Substitutions in an antibody Fv against an (R)-specific enoyl-CoA hydratase

The surface covered by this antibody was a stretch of β-strands and adjoining loops on an (R)-specific enoyl-CoA hydratase from Alphaproteobacteria. It presented hydrophobic side chains interspersed with acidic and basic ones. All structures and binding changes described here were predicted by computation, and none was observed in an experiment.

Target sequence: MKNDNITKSFRDMSLGMSSNFERIVTEEHINLFSEVSGDKNPLHLDEDFAKKTIFEGRIAHGMLTASHISAAIVNFAGPGWIYINQSLKFRSPVRIGDRVDTYLEVDKLIPEKFLVQMSTVCSVDKTIIIEGSATIKSPVN

Starting Fv: VH: QVQLQESGAGLVKPSETLSLTCGVAGGSMGTKYWSWIRQPPGKGLEWIGEILHIGLTNYNPSLKSRVTISVDTSKSQFSLKLSSVTAADTAVYYCARRPIASGSSSGLDYWGQGTLVTVSS VL: DIQMTQSPSILSASVGDRVTITCRASQSVYDDLAWYQQKPGKAPTLVIYDASKLGSGVPSRFSGTESGTEFTLTISSLQPDDFATYYCQQLDSIPFTFGQGTKLEIK

Antibody residues carry the prefix H: for the heavy chain or L: for the light chain, and target residues have no prefix. Numbering is sequential along each chain.

In the starting model, CDR-H2 lay across Tyr103, Val121, Ser123, Lys126 and Ile128, with H:His53 hydrogen-bonded to Tyr103 and Glu105. H:Tyr33 and H:Arg98 converged on Glu131, while the light chain met Lys89 and Arg91.

1. Predicted binding strength for the H:T31K variant seemed level with that of the starting design. In CDR-H1, H:Thr31 had rested against Glu105 and Ser119, whereas the longer lysine formed a salt bridge with Asp107. Elsewhere, hydrogen bonds to Ile128 and Ser133 appeared, but H:His53 lost its hold on Tyr103. The gains and losses may have cancelled, and threonine was retained.

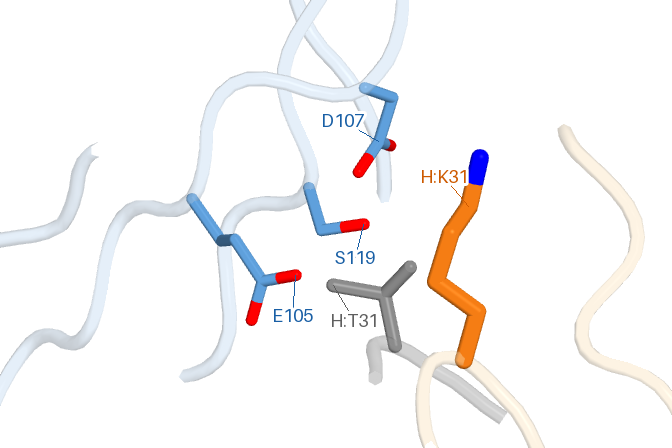
H:T31K is shown with the old side chain in gray, the new one in orange, and target residues Glu105, Asp107 and Ser119 in blue. Throughout, dashed lines are the polar contacts of just the one model drawn; the discussion ignores those that don't recur across predictions.

2. Computed affinity after H:R98M and L:D92G stood below that of the starting design. H:Arg98 in CDR-H3 had formed a salt bridge with Glu131, despite lying near the like-charged Arg91, and L:Asp92 in CDR-L3 had bonded to Arg91 through its backbone. The variant could not be placed reliably on the target. Neutral methionine cannot make the salt bridge, which offered one possible explanation, but the two effects were not separated. Neither substitution was kept.

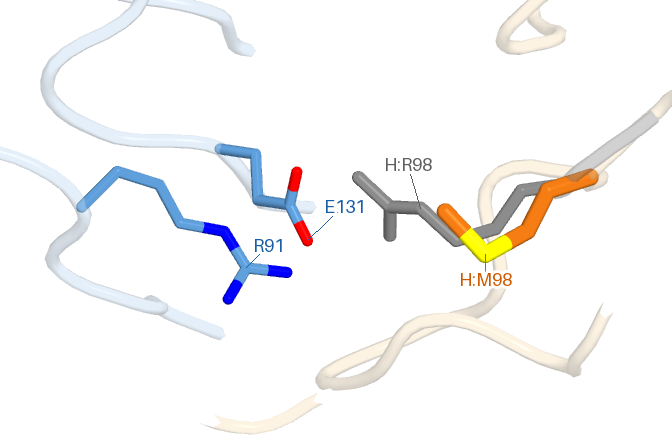
H:R98M is shown with target residues Arg91 and Glu131.

3. With the starting design as the baseline, H:T31Q and H:G55Y greatly lowered predicted affinity. H:Thr31 had contacted Glu105 and Ser119, and H:Gly55 in CDR-H2 had grazed Lys126. No dependable model of the new contacts emerged. Glycine permits backbone angles that tyrosine adopts poorly, so the loop may have been distorted, although the glutamine could also have contributed. The pair was discarded.

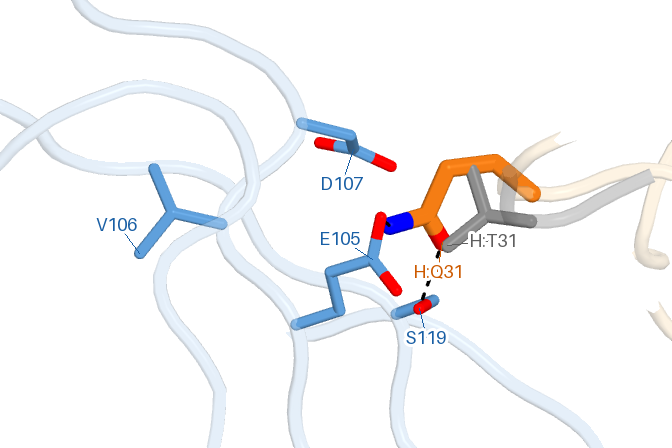
H:T31Q is shown with target residues Glu105, Val106, Asp107 and Ser119.

4. Modelled binding for the variant carrying H:G30L and L:D92K appeared weaker than for the starting design, which remained the best design so far. H:Gly30 in CDR-H1 had lightly touched Glu105, and the backbone of L:Asp92 had bonded to Arg91. The variant's position on the target was uncertain. A lysine near Lys89 and Arg91 might have been repelled, or leucine might have strained CDR-H1.

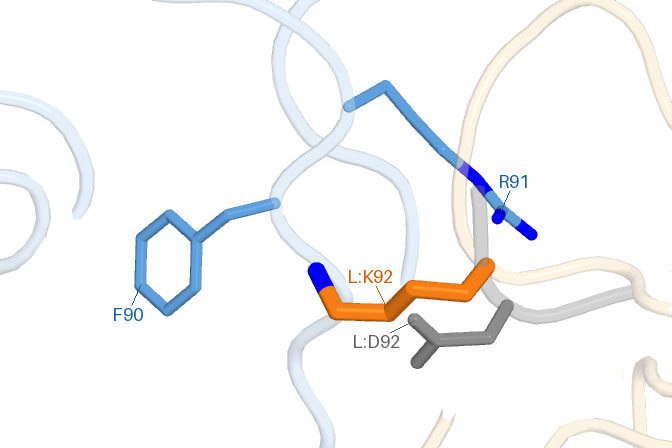
L:D92K is shown with target residues Phe90 and Arg91.

5. Predicted affinity after H:L108F and L:S93G stood far above that of the starting design. Neither leucine nor phenylalanine at H:108, in CDR-H3, made lasting contact with the target, and both serine and glycine at L:93, in CDR-L3, only brushed Arg91. However, L:Asp92 gained a salt bridge with Lys89, and H:Leu52 came to rest on Ile128. This suggested an indirect effect on how the loops sat, which could not be assigned to either substitution alone. Both were carried forward.

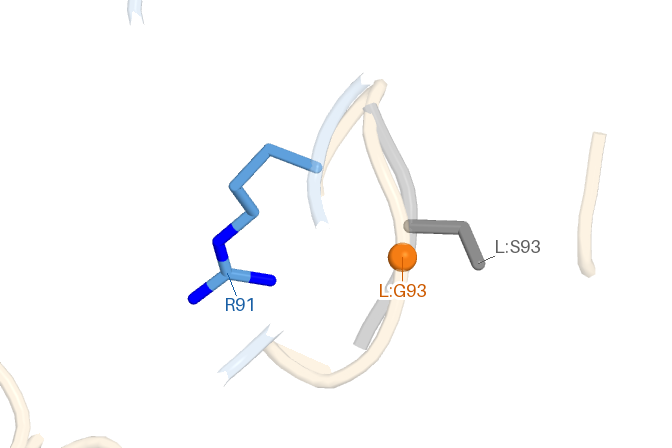
L:S93G is shown with target residue Arg91.

6. Relative to the best design so far, L:Y30G raised computed affinity and was kept. This CDR-L1 position had no persistent contact with the target as either tyrosine or glycine, so the contacts did not explain the gain.

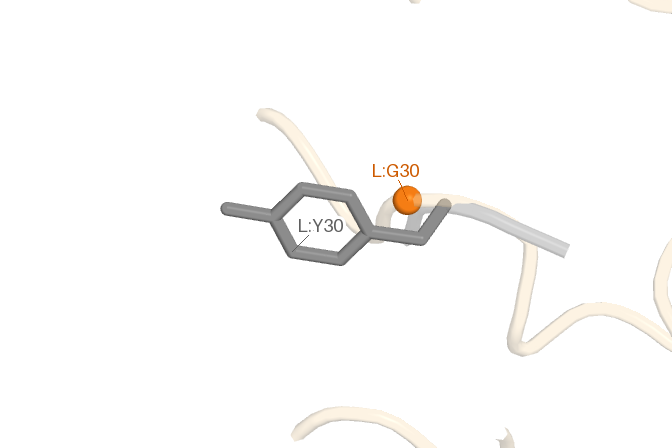
L:Y30G is shown with no target residue close enough to be drawn.

7. Expected binding strength for the H:S106I variant was about level with the best design so far. Neither side chain at this CDR-H3 position engaged the target steadily. The neighbouring H:Ser105 lost a hydrogen bond to Arg91, apparently at little cost. The substitution was not adopted.

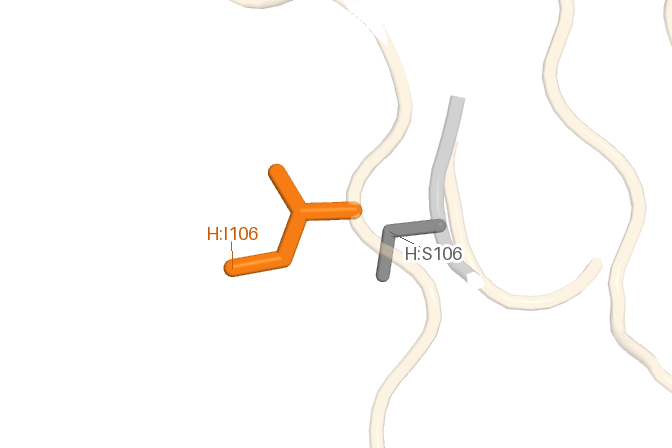
H:S106I is shown with no target residue within drawing range.

8. Modelled affinity after H:H53N and H:R98K fell far below that of the best design so far. Asparagine preserved the histidine's hydrogen bond to Glu105 but not its packing against Tyr103. Lysine lost the arginine's salt bridge with Glu131 while staying near the positive charge of Arg91. H:Thr57 also lost its backbone hydrogen bonds to Lys126 and Ile128, and H:Leu56 left Ser123. New contacts from H:Thr31 to Glu105 and from H:Ile100 to Glu131 evidently did not compensate, and both substitutions were dropped.

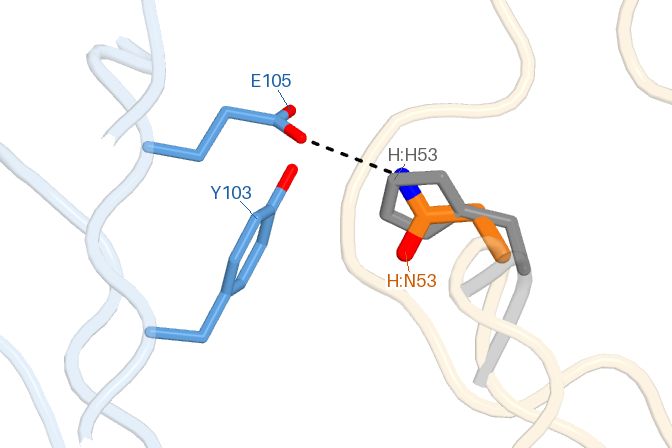
H:H53N, one of the two substitutions, is shown with target residues Tyr103 and Glu105.

9. Against the best design so far, H:N58P sharply lowered predicted affinity. H:Asn58 in CDR-H2 had only skimmed Arg91, Thr127 and Ile128. Proline packed against Ile128, and H:Thr31 gained hydrogen bonds to Glu105, but H:Thr57 lost its backbone bonds to Lys126 and Ile128, and H:Ser105 its bond to Arg91. Proline restricts the backbone conformation of the residue before it, which probably disturbed the pairing of H:Thr57 with the target. Asparagine was retained.

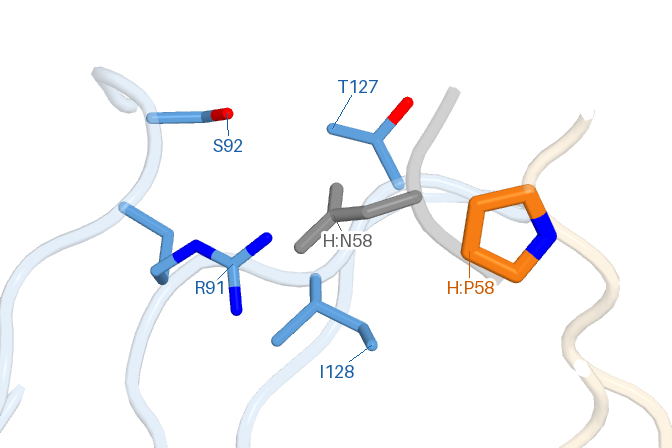
H:N58P is shown with target residues Arg91, Ser92, Thr127 and Ile128.

10. Computed binding for the H:I54F variant seemed much weaker than for the best design so far. Both side chains lay against Tyr103, but with phenylalanine H:Leu56 lost contact with Ser123 and H:Thr57 again lost both backbone bonds. The larger ring may have reached Tyr103 only by displacing the rest of CDR-H2. Isoleucine stayed in place.

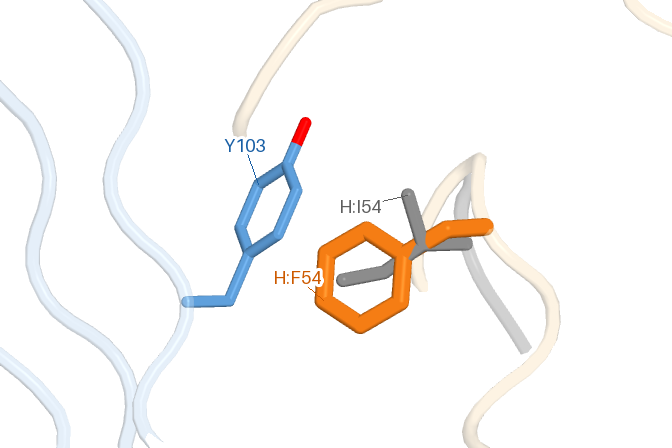
H:I54F is shown with target residue Tyr103.

11. Predicted affinity after H:A101H stood roughly level with that of the best design so far. In CDR-H3, alanine had scarcely reached Ser87, whereas histidine lay against Lys89 and Glu131. The cost of removing water from these charged groups may have offset the added contact. The substitution was not kept.

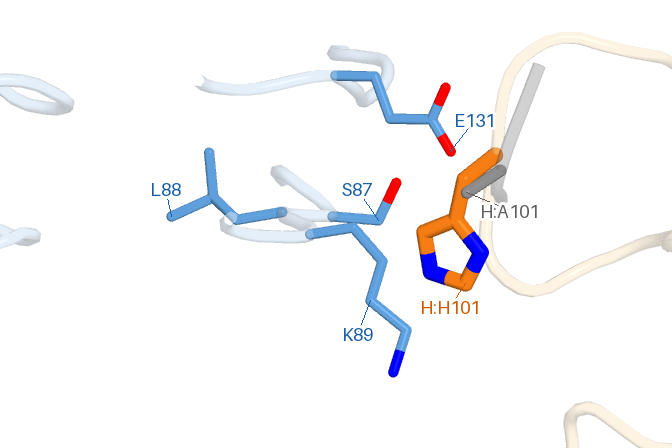
H:A101H is shown with target residues Ser87, Leu88, Lys89 and Glu131.

12. With the best design so far as the baseline, H:H53N alone greatly lowered modelled affinity. Histidine had packed against Tyr103 and hydrogen-bonded to Glu105, but asparagine made only glancing contact with either, and the bond from H:Ser105 to Arg91 disappeared. The imidazole ring apparently combined a flat packing surface with a well-placed polar group, and it was retained. Because this substitution sufficed for a large predicted loss, variant 8 revealed little about H:R98K itself.

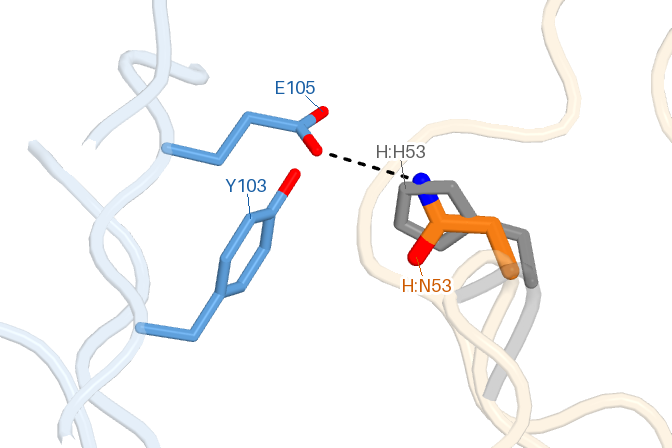
H:H53N is shown with target residues Tyr103 and Glu105.

13. Predicted binding strength for the H:Y33L variant appeared higher than for the best design so far. H:Tyr33 in CDR-H1 had pressed against Ile128 and Glu131 and hydrogen-bonded to the latter, while leucine hardly touched either. The smaller side chain may have relieved crowding around Glu131, which also lay close to H:Arg98 and the like-charged H:Glu50. Leucine was carried forward.

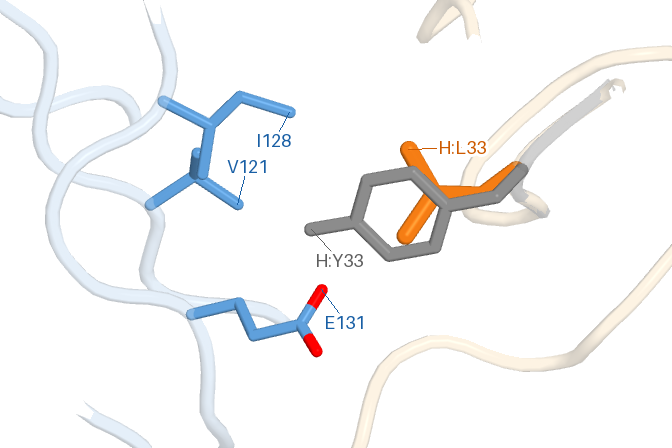
H:Y33L is shown with target residues Val121, Ile128 and Glu131.

14. Computed affinity after H:I54G and L:L91R stood below that of the best design so far. Glycine gave up the isoleucine's packing against Tyr103, H:His53 ceased to pack there too, and H:Asn58 lost a hydrogen bond to the Ile128 backbone. In CDR-L3, L:Arg91 kept the leucine's backbone bond to the target's Arg91 but brought positive charge to an already basic region. Either change could have been responsible, and neither was adopted.

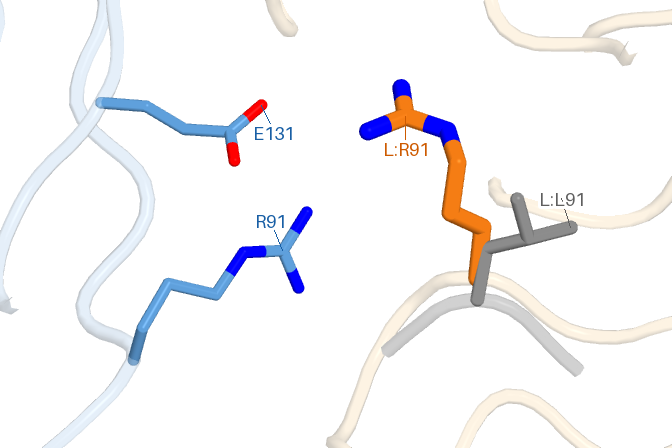
L:L91R is shown with target residues Arg91 and Glu131.

15. Compared with the best design so far, H:L33F lowered predicted affinity. Phenylalanine packed against Ile128 and Glu131, which leucine had only brushed, and H:Asn58 lost its bond to the Ile128 backbone. Both aromatic residues had now fared worse than leucine, pointing to the bulk of the ring more than to the tyrosine hydroxyl. Leucine was retained.

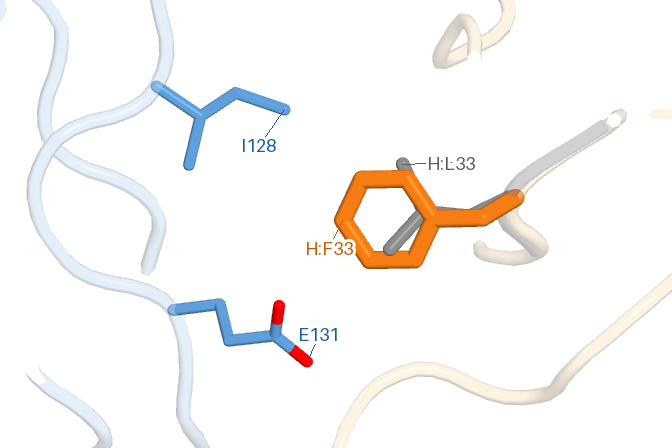
H:L33F is shown with target residues Ile128 and Glu131.

16. Modelled binding strength for the H:A101F variant seemed level with the best design so far. Alanine by now rested on Glu131. Phenylalanine spread across Ser87, Leu88, Lys89 and Glu131 and added a hydrogen bond from its backbone to Glu131. As with histidine, broader contact on this largely polar patch brought no clear benefit, and alanine remained.

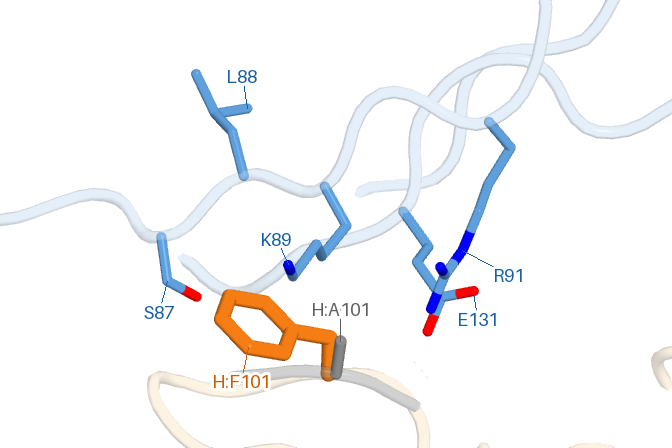
H:A101F is shown with target residues Ser87, Leu88, Lys89, Arg91 and Glu131.

The best design overall was variant 13, which combined H:Y33L, H:L108F, L:Y30G and L:S93G. Its predicted affinity stood far above that of the starting design, and its interface was modelled with confidence.

Final Fv: VH: QVQLQESGAGLVKPSETLSLTCGVAGGSMGTKLWSWIRQPPGKGLEWIGEILHIGLTNYNPSLKSRVTISVDTSKSQFSLKLSSVTAADTAVYYCARRPIASGSSSGFDYWGQGTLVTVSS VL: DIQMTQSPSILSASVGDRVTITCRASQSVGDDLAWYQQKPGKAPTLVIYDASKLGSGVPSRFSGTESGTEFTLTISSLQPDDFATYYCQQLDGIPFTFGQGTKLEIK

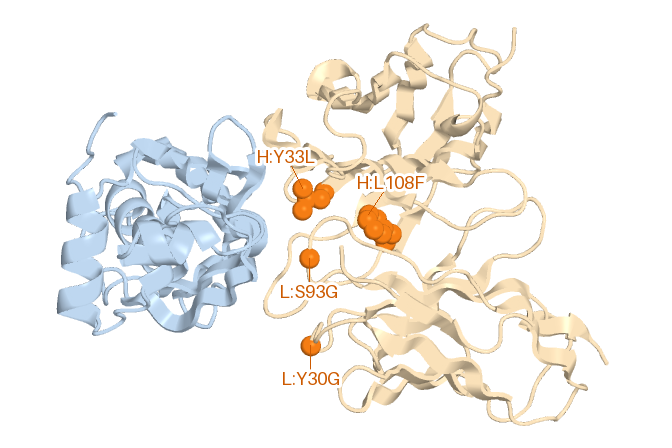
The final complex is shown with the target in pale blue, the antibody in pale orange, and side chains that differ from the start as orange spheres.

The predictions favored a binder anchored by CDR-H2. This meant histidine at H:53 against Tyr103 and Glu105, a medium-sized aliphatic residue at H:54 on Tyr103, and leucines at H:52 and H:56 over Val121 and Ile128. It also meant a backbone at H:57 able to pair with Lys126 and Ile128, since every variant seen to lose that pairing fared much worse. The favored design met charges with their opposites, setting H:Arg98 against Glu131 and L:Asp32 and L:Asp92 against Lys89, while CDR-L3 held Arg91 through backbone hydrogen bonds and the side chains of L:Ile94 and L:Phe96.

Around this core, the predictions preferred leucine at H:33, glycine at L:30, and phenylalanine at H:108 together with glycine at L:93, although none made substantial contact with the target. Larger side chains at H:101 and H:106 offered no advantage. The changes to avoid were an aromatic ring at H:33 or H:54, asparagine at H:53 and proline at H:58, along with, on the weaker evidence of paired substitutions, loss of the arginine at H:98 or the aspartate at L:92.